Side-chain swaps in an antibody Fv against antibiotic biosynthesis monooxygenase

The target is antibiotic biosynthesis monooxygenase from Gammaproteobacteria: MFIVTVVFEIKPEKLQNFMTEMLLQADNSLLLEPDCHQFDVCQETDEPNRVFLYEVYSNEPAFQVHLASEHFATFSAHTHEWINEKTVNTWLRS

The starting Fv, numbered sequentially along each chain, is: VH: QVQLQESGAEVMKPGASVKISCKATGYIFKAYYIEWMKQRPGGGLEYIGEIQIRTGTTYYNEKFKGKATFTADTSSNTAYMQLSSLTSEDSAVYYCARLSGLKDYWGQGTTLTVSS VL: DIELTQSPATLSVTPGDSVSLSCRASQSVSDFLHWYQQKSHEPPRLLIKYASTLASGIPSRFSGSGSGTDFTLSINSVETEDFGMYFCGQLYSISKTFGGGTKLEIK

Computed backbone of the complex, before any changes:
Amino acid sequence: MFIVTVVFEIKPEKLQNFMTEMLLQADNSLLLEPDCHQFDVCQETDEPNRVFLYEVYSNEPAFQVHLASEHFATFSAHTHEWINEKTVNTWLRS
Amino acid sequence: QVQLQESGAEVMKPGASVKISCKATGYIFKAYYIEWMKQRPGGGLEYIGEIQIRTGTTYYNEKFKGKATFTADTSSNTAYMQLSSLTSEDSAVYYCARLSGLKDYWGQGTTLTVSS
Amino acid sequence: DIELTQSPATLSVTPGDSVSLSCRASQSVSDFLHWYQQKSHEPPRLLIKYASTLASGIPSRFSGSGSGTDFTLSINSVETEDFGMYFCGQLYSISKTFGGGTKLEIK
């Protein structure tokens, strides 16, 4: 399994808007991508503007399919102005 | 294949309201947004706004707040735009669309004529 | 709102000519700029996505370039089916906007 983690730093005044879009994107990945197996959206307990994603794909090509999807393009277009920072890491599940 | 089918042309009097429908087929309706555009004869496209089908969340361009209202019916896969307090400035072709910047799908357009 | 200014308003050309259409944004839209073709009584058709990527089914005589604020649509060797209106549109902002259009017409 190919694991992707993402940490966002979101502008406080846009947090609710971002969460609406992020949850739609998570649901779409699970619904529309056969090789997306898990997509968790989490907020840091003491800093809710820090949003953490835990994503599970069959392999790296499956993650590339996710990055090329219409629903990811829509998410990016709607949210890019609200993001202060985005950090992406990839992992192999042992 | 993805299709967006709009309701037929409308002729209305000033002060009336009209409801334009947009029936979606060929995809999972609630996974996407429906966007609405206005185009006057010989003119460019104006973005009215959008509805996120899954949640019913709407965004309206400031110019159209109070003019346009978006709703959707997930049981019939149909989005709606109501235009209120019609004037001659509302005479145009109205499009529904599913826009992503990767693949775009447009309805055929609904011609609205507002005349006394 | 981000204003898109297209120029020229009209291009009169003979089939076989090569042309370029300009779109300028009032502020950066990164590469979230798309080009559309519209023929009379038809909805717009996506030609170029993300400034430079050819949309599916679009002939290779169409190409796009630019980023930020200045964008160009090019048509190499215009064919008779290419006459019509061309719009740029930005999907960078939630408040999407379109240019006023360039009419491509036969000379």
């Amino acid at each position: 399994m190919f694991i992707v983690t993402v940490v966002f730093e979101i502008k406080p005044e846009k947090l609710q808007n971002f969460m609406t879009e992020m949850l739609l994107q998570a649901d779409n990945s699970l619904l529309l991508e056969p090789d997306c197996h898990q997509f968790d959206v989490c907020q840091e307990t003491d800093e809710p503007n820090r949003v953490f994603l835990y994503e599970v794909y069959s392999n790296e090509p499956a993650f590339q399919v996710h990055l090329a999807s219409e629903h990811f393009a829509t998410f990016s277009a709607h949210t890019h102005e609200w993001i202060n920072e985005k950090t992406v890491n990839t992992w192999l599940r042992s | 294949q993805v299709q967006l089918q709009e309701s037929g042309a409308e002729v209305m009097k000033p002060g009336a309201s009209v409801k334009i429908s947009c029936k979606a087929t060929g995809y999972i309706f609630k996974a996407y947004y429906i966007e609405w555009m206005k185009q006057r004869p010989g003119g460019g496209l104006e973005y009215i706004g959008e509805i996120q089908i899954r949640t019913g969340t709407t965004y309206y361009n400031e110019k159209f707040k109070g003019k346009a209202t978006f709703t959707a019916d997930t049981s019939s896969n149909t989005a709606y735009m109501q235009l209120s307090s019609l004037t001659s400035e509302d005479s145009a072709v109205y499009y529904c669309a599913r826009l992503s910047g990767l693949k775009d799908y447009w309805g055929q357009g609904t011609t609205l004529t507002v005349s006394s | 709102d981000i204003e898109l200014t297209q120029s020229p308003a009209t291009l009169s050309v003979t089939p076989g000519d090569s042309v370029s259409l300009s779109c300028r944004a009032s502020q950066s839209v990164s590469d979230f700029l798309h080009w559309y073709q519209q023929k009379s009584h038809e909805p717009p058709r996506l030609l170029i996505k993300y400034a430079s990527t050819l949309a599916s089914g679009i002939p290779s005589r169409f190409s796009g370039s630019g980023s930020g604020t200045d964008f160009t649509l090019s048509i190499n060797s215009v064919e008779t089916e290419d006459f019509g209106m061309y719009f740029c549109g930005q999907l960078y902002s939630i408040s999407k906007t379109f240019g006023g259009g360039t009419k491509l017409e036969i000379k």

Every structure and outcome here is a computational prediction, and none comes from an assay.

The first mutant is heavy p.Leu102Tyr + light p.Phe32Asn; relative to the starting baseline, predicted binding deteriorates sharply. Originally, heavy Leu102 rests against target Glu70 and Ala73, and light Phe32 grazes target His80. The mutant cannot be placed reliably, so crowding by the larger tyrosine and loss of the light-chain ring are only possible explanations.

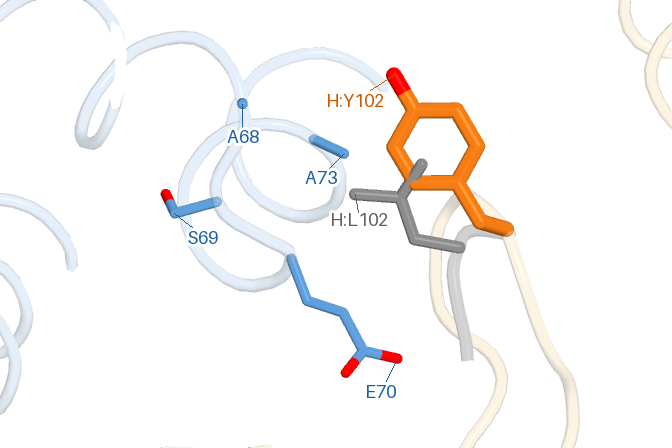
Heavy p.Leu102Tyr near target Glu70 and Ala73, with the old side chain gray, the new one orange and target residues blue. Only one of the repeated predictions is pictured each time, with dashes for its possible hydrogen bonds; only those that persist from model to model count as bonds in the text.

Set against the baseline, heavy p.Ile28Tyr + heavy p.Ala31Leu + light p.Lys96His is far inferior in modelled binding. Before the swaps, heavy Ile28 meets target Leu31, heavy Ala31 makes a backbone hydrogen bond to target Asn28, and light Lys96 brushes target His78. No dependable complex emerges, perhaps because CDR-H1 lacks room for the added bulk.

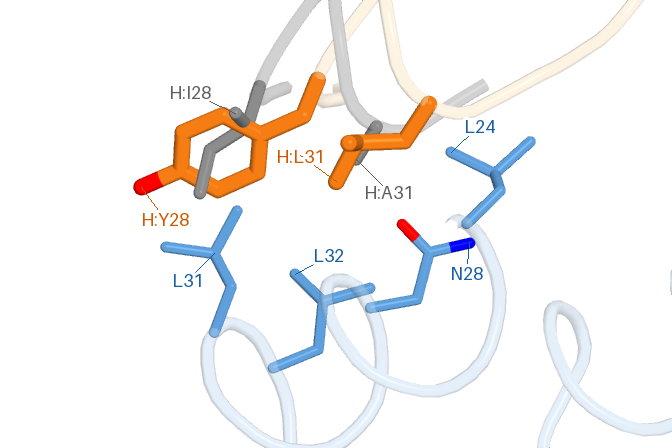
Heavy p.Ala31Leu + heavy p.Ile28Tyr beside target Asn28, Leu31 and Leu32.

For heavy p.Ser100Arg + light p.Tyr92His + light p.Ser93Ala versus the baseline, the prediction is much worse. Heavy Ser100 normally lies against target Glu70, light Tyr92 holds target His80 through packing and a backbone hydrogen bond, and light Ser93 just reaches target Glu81. Arginine near a glutamate looks attractive, but the mutant's placement is too uncertain to show any pairing.

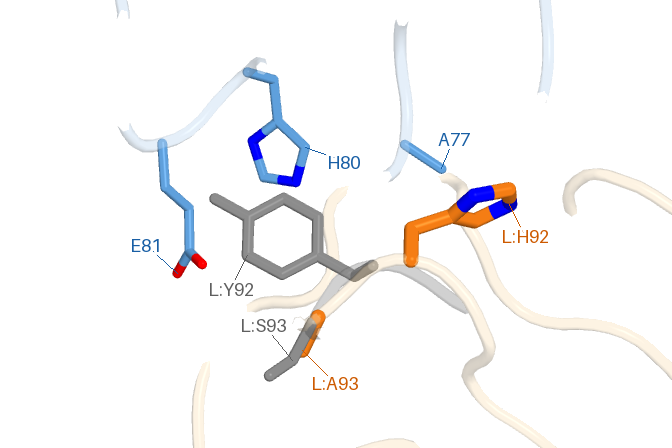
Light p.Tyr92His + light p.Ser93Ala, overlaid on the baseline pose, near target His80 and Glu81.

With heavy p.Lys30Leu + heavy p.Ala31Arg + heavy p.Glu50Leu in place, expected binding falls steeply. Heavy Lys30 has no stable partner and heavy Glu50 only skims target His78, yet the mutant finds no convincing pose. Enlarging heavy Ala31 beside target Asn28 is again a suspect, though it is not isolated.

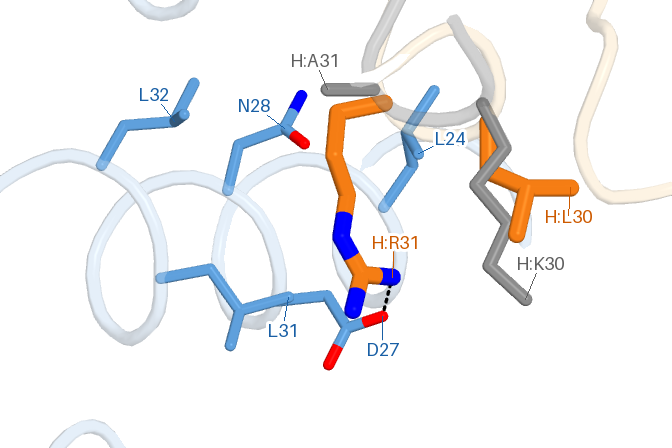
Heavy p.Ala31Arg + heavy p.Lys30Leu near target Asp27, Asn28 and Leu31.

The swaps heavy p.Ser100Thr + heavy p.Lys103Asn + light p.Phe32Tyr are predicted to make the Fv bind better, and all enter the baseline. Heavy Thr100 keeps the packing against target Glu70, while heavy Asn103 packs and hydrogen-bonds where lysine hardly touched that glutamate. Light Tyr32 turns a glancing contact into packing on target Ala77 and His80. A well-placed neutral donor may serve target Glu70 better than a loosely placed charge.

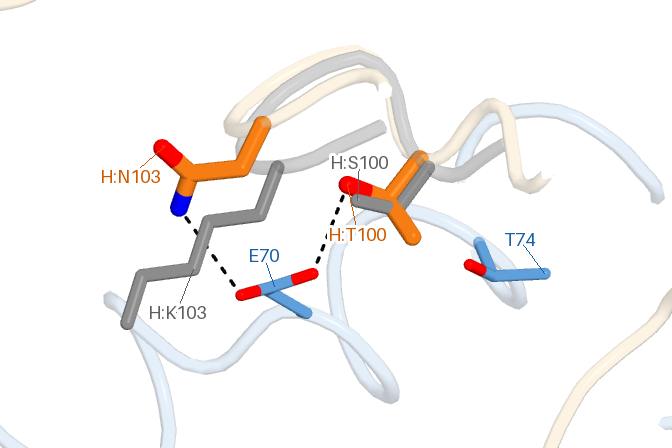
Heavy p.Ser100Thr + heavy p.Lys103Asn with target Glu70 and Thr74.

Next comes heavy p.Arg54Leu + light p.Leu91Phe + light p.Ser93Thr; relative to the new baseline, computed binding deteriorates greatly. In the baseline, heavy Arg54 leans on target Leu24 and hydrogen-bonds to target Asn28, while light Leu91 and Ser93 graze target Ala77 and Glu81, respectively. With no trustworthy mutant pose, the contacts cannot identify the cause.

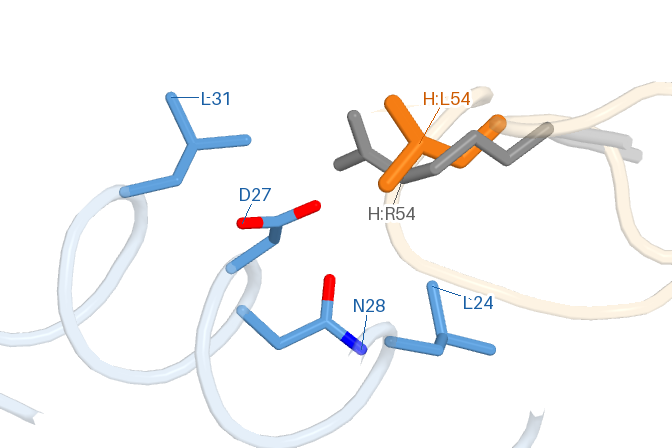
Heavy p.Arg54Leu among target Leu24, Asp27 and Asn28.

Compared with the baseline, heavy p.Ile28Val + heavy p.Tyr32Phe is superior in predicted binding and is carried forward. Heavy Val28 gives up target Leu31 but keeps target Leu32. Heavy Phe32 settles against target Glu70 and His71, which the tyrosine only brushed. Removing the hydroxyl plausibly lets the ring sit closer, although either swap could contribute.

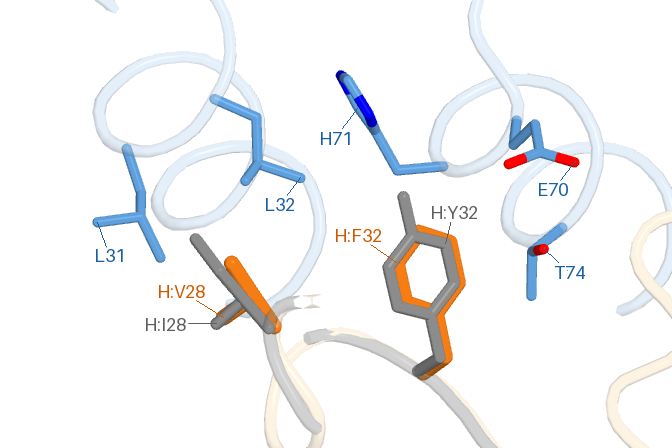
Heavy p.Tyr32Phe + heavy p.Ile28Val facing target Leu31, Leu32, Glu70 and His71.

For heavy p.Arg98Asn + heavy p.Thr100Tyr + light p.Tyr92Lys, modelled binding is far worse than the baseline's. Heavy Asn98 loses the salt bridge to target Glu70. Heavy Tyr100 leaves that glutamate for target Thr74, Ala77 and His78, and heavy Asn103 stops packing on it. Light Lys92 preserves the tyrosine's contacts. The likely cost is the dismantled network around target Glu70, despite a new backbone hydrogen bond from heavy Leu102.

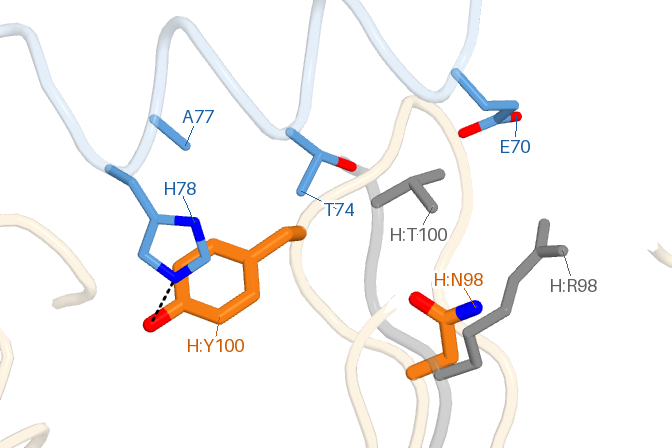
Heavy p.Thr100Tyr + heavy p.Arg98Asn with target Glu70, Thr74, Ala77 and His78.

With heavy p.Thr55Asn + light p.Leu91Phe + light p.Ser95Pro in place, predicted binding rises, giving a new baseline. Light Phe91 packs on target Ala77, which leucine scarcely reached, and light Ser93 gains a hydrogen bond to target Glu81. Heavy Asn55 only grazes target Thr20, and light Pro95 has no lasting contact. The ring may fill space over the small alanine, and its presence here suggests that it did not sink the earlier mutant alone.

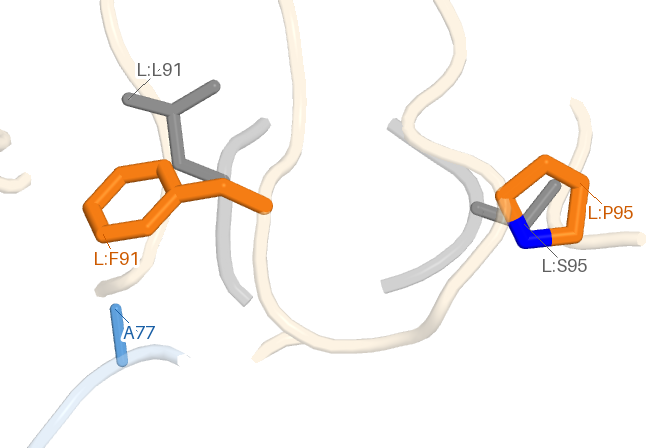
Light p.Leu91Phe + light p.Ser95Pro with target Ala77.

The combination heavy p.Tyr33Ser + light p.Tyr32Val + light p.Tyr92Ile is expected to make the Fv bind far worse. In the baseline, heavy Tyr33 hydrogen-bonds to target Glu21 and packs on target Thr74 and His78, while the light tyrosines cover target Ala77, His80 and Glu81. The mutant has no reliable pose, probably because so much aromatic surface disappears at once.

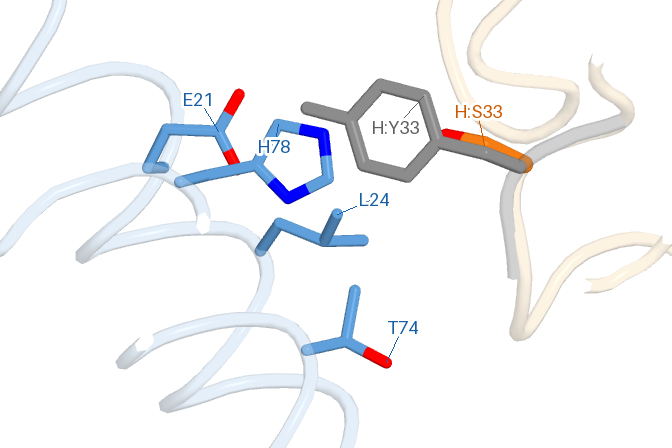
Heavy p.Tyr33Ser, overlaid on the baseline pose, near target Glu21, Thr74 and His78.

The next mutant is heavy p.Ile53Pro; predicted binding improves, and the swap joins the baseline. Neither residue steadily touches the target, but other contacts change. Heavy Thr57 now packs on target Thr20, heavy Tyr59 hydrogen-bonds to target Glu21, and heavy Tyr33 trades packing on target Thr74 for Glu21. Proline restricts the backbone and may hold CDR-H2 in a shape that suits this helix.

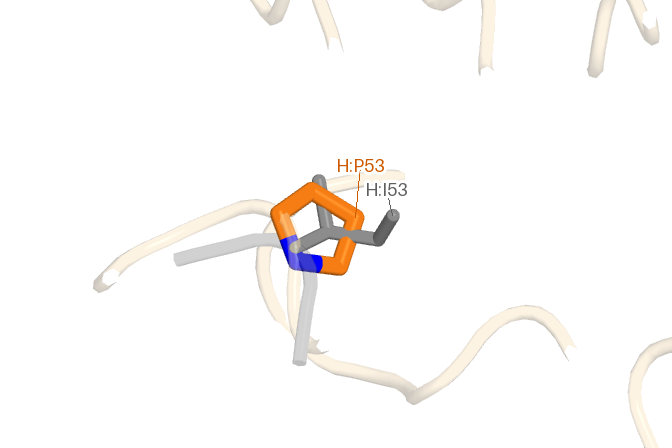
Heavy p.Ile53Pro, with no target residue near enough to draw.

Set against that baseline, heavy p.Phe32Gly is greatly inferior in computed binding. The ring spans target Leu32, Glu70 and His71, and glycine keeps none of this. Heavy Glu50 also loses its hydrogen bond to target His78, and heavy Arg54 its salt bridge to target Asp27. New contacts at target Leu24 and Thr74 do not compensate, suggesting that the ring helps seat the wider interface.

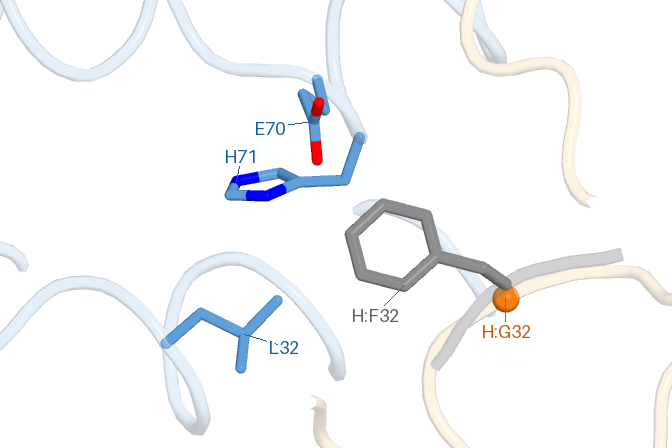
Heavy p.Phe32Gly beside target Leu32, Glu70 and His71.

For heavy p.Tyr33Ser + heavy p.Tyr59Asn + light p.Phe91Thr versus the baseline, the prediction is far worse. The heavy tyrosines both hydrogen-bond to target Glu21 and reach target His78 and Trp82, respectively, while light Phe91 covers target Ala77. None of the smaller replacements holds a contact, and the Fv shifts. Short polar groups apparently cannot span these gaps.

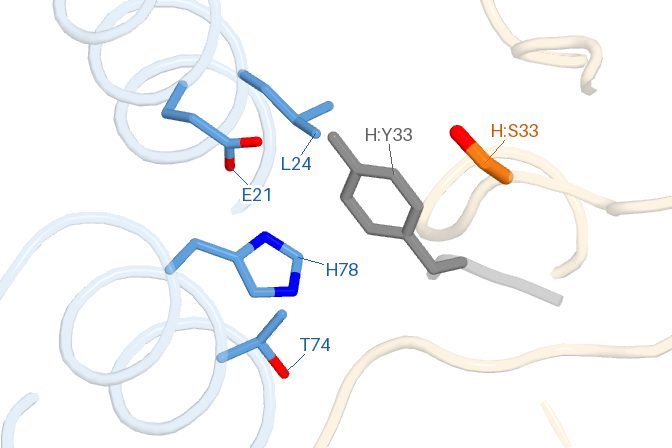
Heavy p.Tyr33Ser with target Glu21, Leu24, Thr74 and His78.

With heavy p.Val28Ile in place, expected binding stays about level, so the baseline keeps valine. Isoleucine regains target Leu31 alongside Leu32, with no evident benefit. This reversal suggests that heavy Phe32 supplied most of the earlier paired gain.

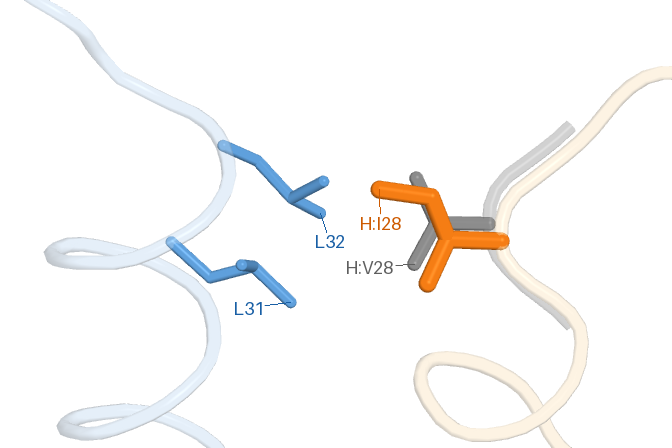
Heavy p.Val28Ile next to target Leu31 and Leu32.

The pair heavy p.Arg54Asn + heavy p.Tyr59Met makes little difference to predicted binding and is not adopted. Heavy Asn54 loses the packing on target Leu24 and the salt bridge to target Asp27. Heavy Met59 exchanges target Glu21 and Trp82 for His78, and heavy Thr57 leaves target Thr20. The contacts do not readily explain the tie: either the lost ones matter little or methionine offsets them.

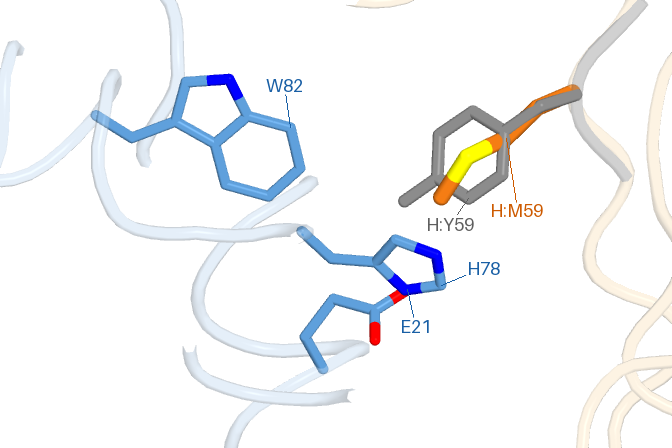
Heavy p.Tyr59Met among target Glu21, His78 and Trp82.

For heavy p.Tyr33Arg + heavy p.Asn103Asp + light p.Phe91Ile, modelled binding deteriorates severely relative to the baseline. Heavy Arg33 forms a salt bridge with target Glu21, but heavy Asp103 puts a negative charge beside target Glu70, and light Ile91 loses target Ala77. The pose moves, and heavy Phe32 comes off target Leu32 and His71. Repulsion and lost packing probably outweigh the new ion pair.

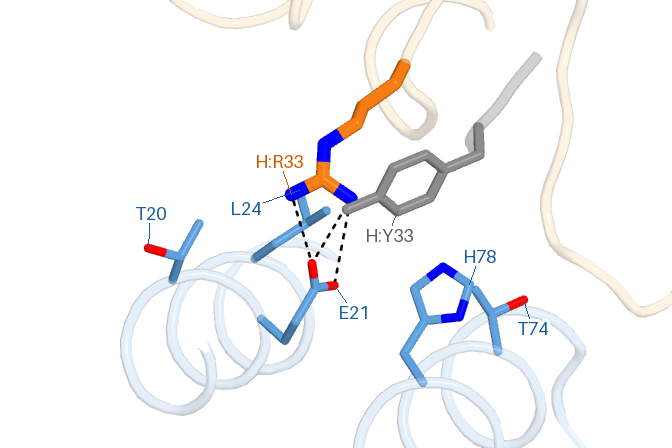
Heavy p.Tyr33Arg near target Glu21, Leu24 and His78.

The best design overall carries heavy p.Ile28Val + p.Tyr32Phe + p.Ile53Pro + p.Thr55Asn + p.Ser100Thr + p.Lys103Asn and light p.Phe32Tyr + p.Leu91Phe + p.Ser95Pro. Its interface is confidently modelled, and its predicted binding is far better than the starting Fv's.

Its sequence is: VH: QVQLQESGAEVMKPGASVKISCKATGYVFKAFYIEWMKQRPGGGLEYIGEIQPRNGTTYYNEKFKGKATFTADTSSNTAYMQLSSLTSEDSAVYYCARLTGLNDYWGQGTTLTVSS VL: DIELTQSPATLSVTPGDSVSLSCRASQSVSDYLHWYQQKSHEPPRLLIKYASTLASGIPSRFSGSGSGTDFTLSINSVETEDFGMYFCGQFYSIPKTFGGGTKLEIK

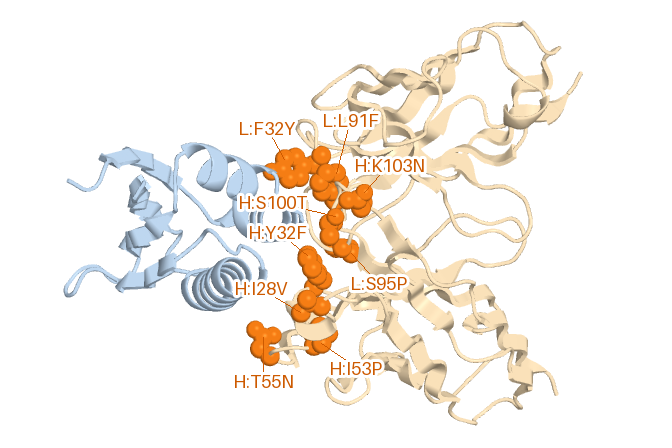
The final complex, with the target pale blue, the binder pale orange and side chains that differ from the start as orange spheres.

The predictions favor a binder that surrounds target Glu70 with a positive charge at heavy Arg98, compact neutral donors at heavy Thr100 and Asn103, and packing from heavy Leu102. They also favor rings against the helices: heavy Phe32 on target Leu32 and His71, heavy Tyr33 between target Glu21 and His78, and light Tyr32, Phe91 and Tyr92 over target Ala77, His80 and Glu81. Single swaps support heavy Phe32 and the apparently loop-shaping heavy Pro53; the other preferences are inferred from combinations.

Heavy position 28 accepts valine or isoleucine, and heavy positions 54 and 59 tolerate asparagine and methionine together. The predictions argue against stripping the central rings, placing an acid beside target Glu70, or putting bulky side chains at heavy positions 31 and 100.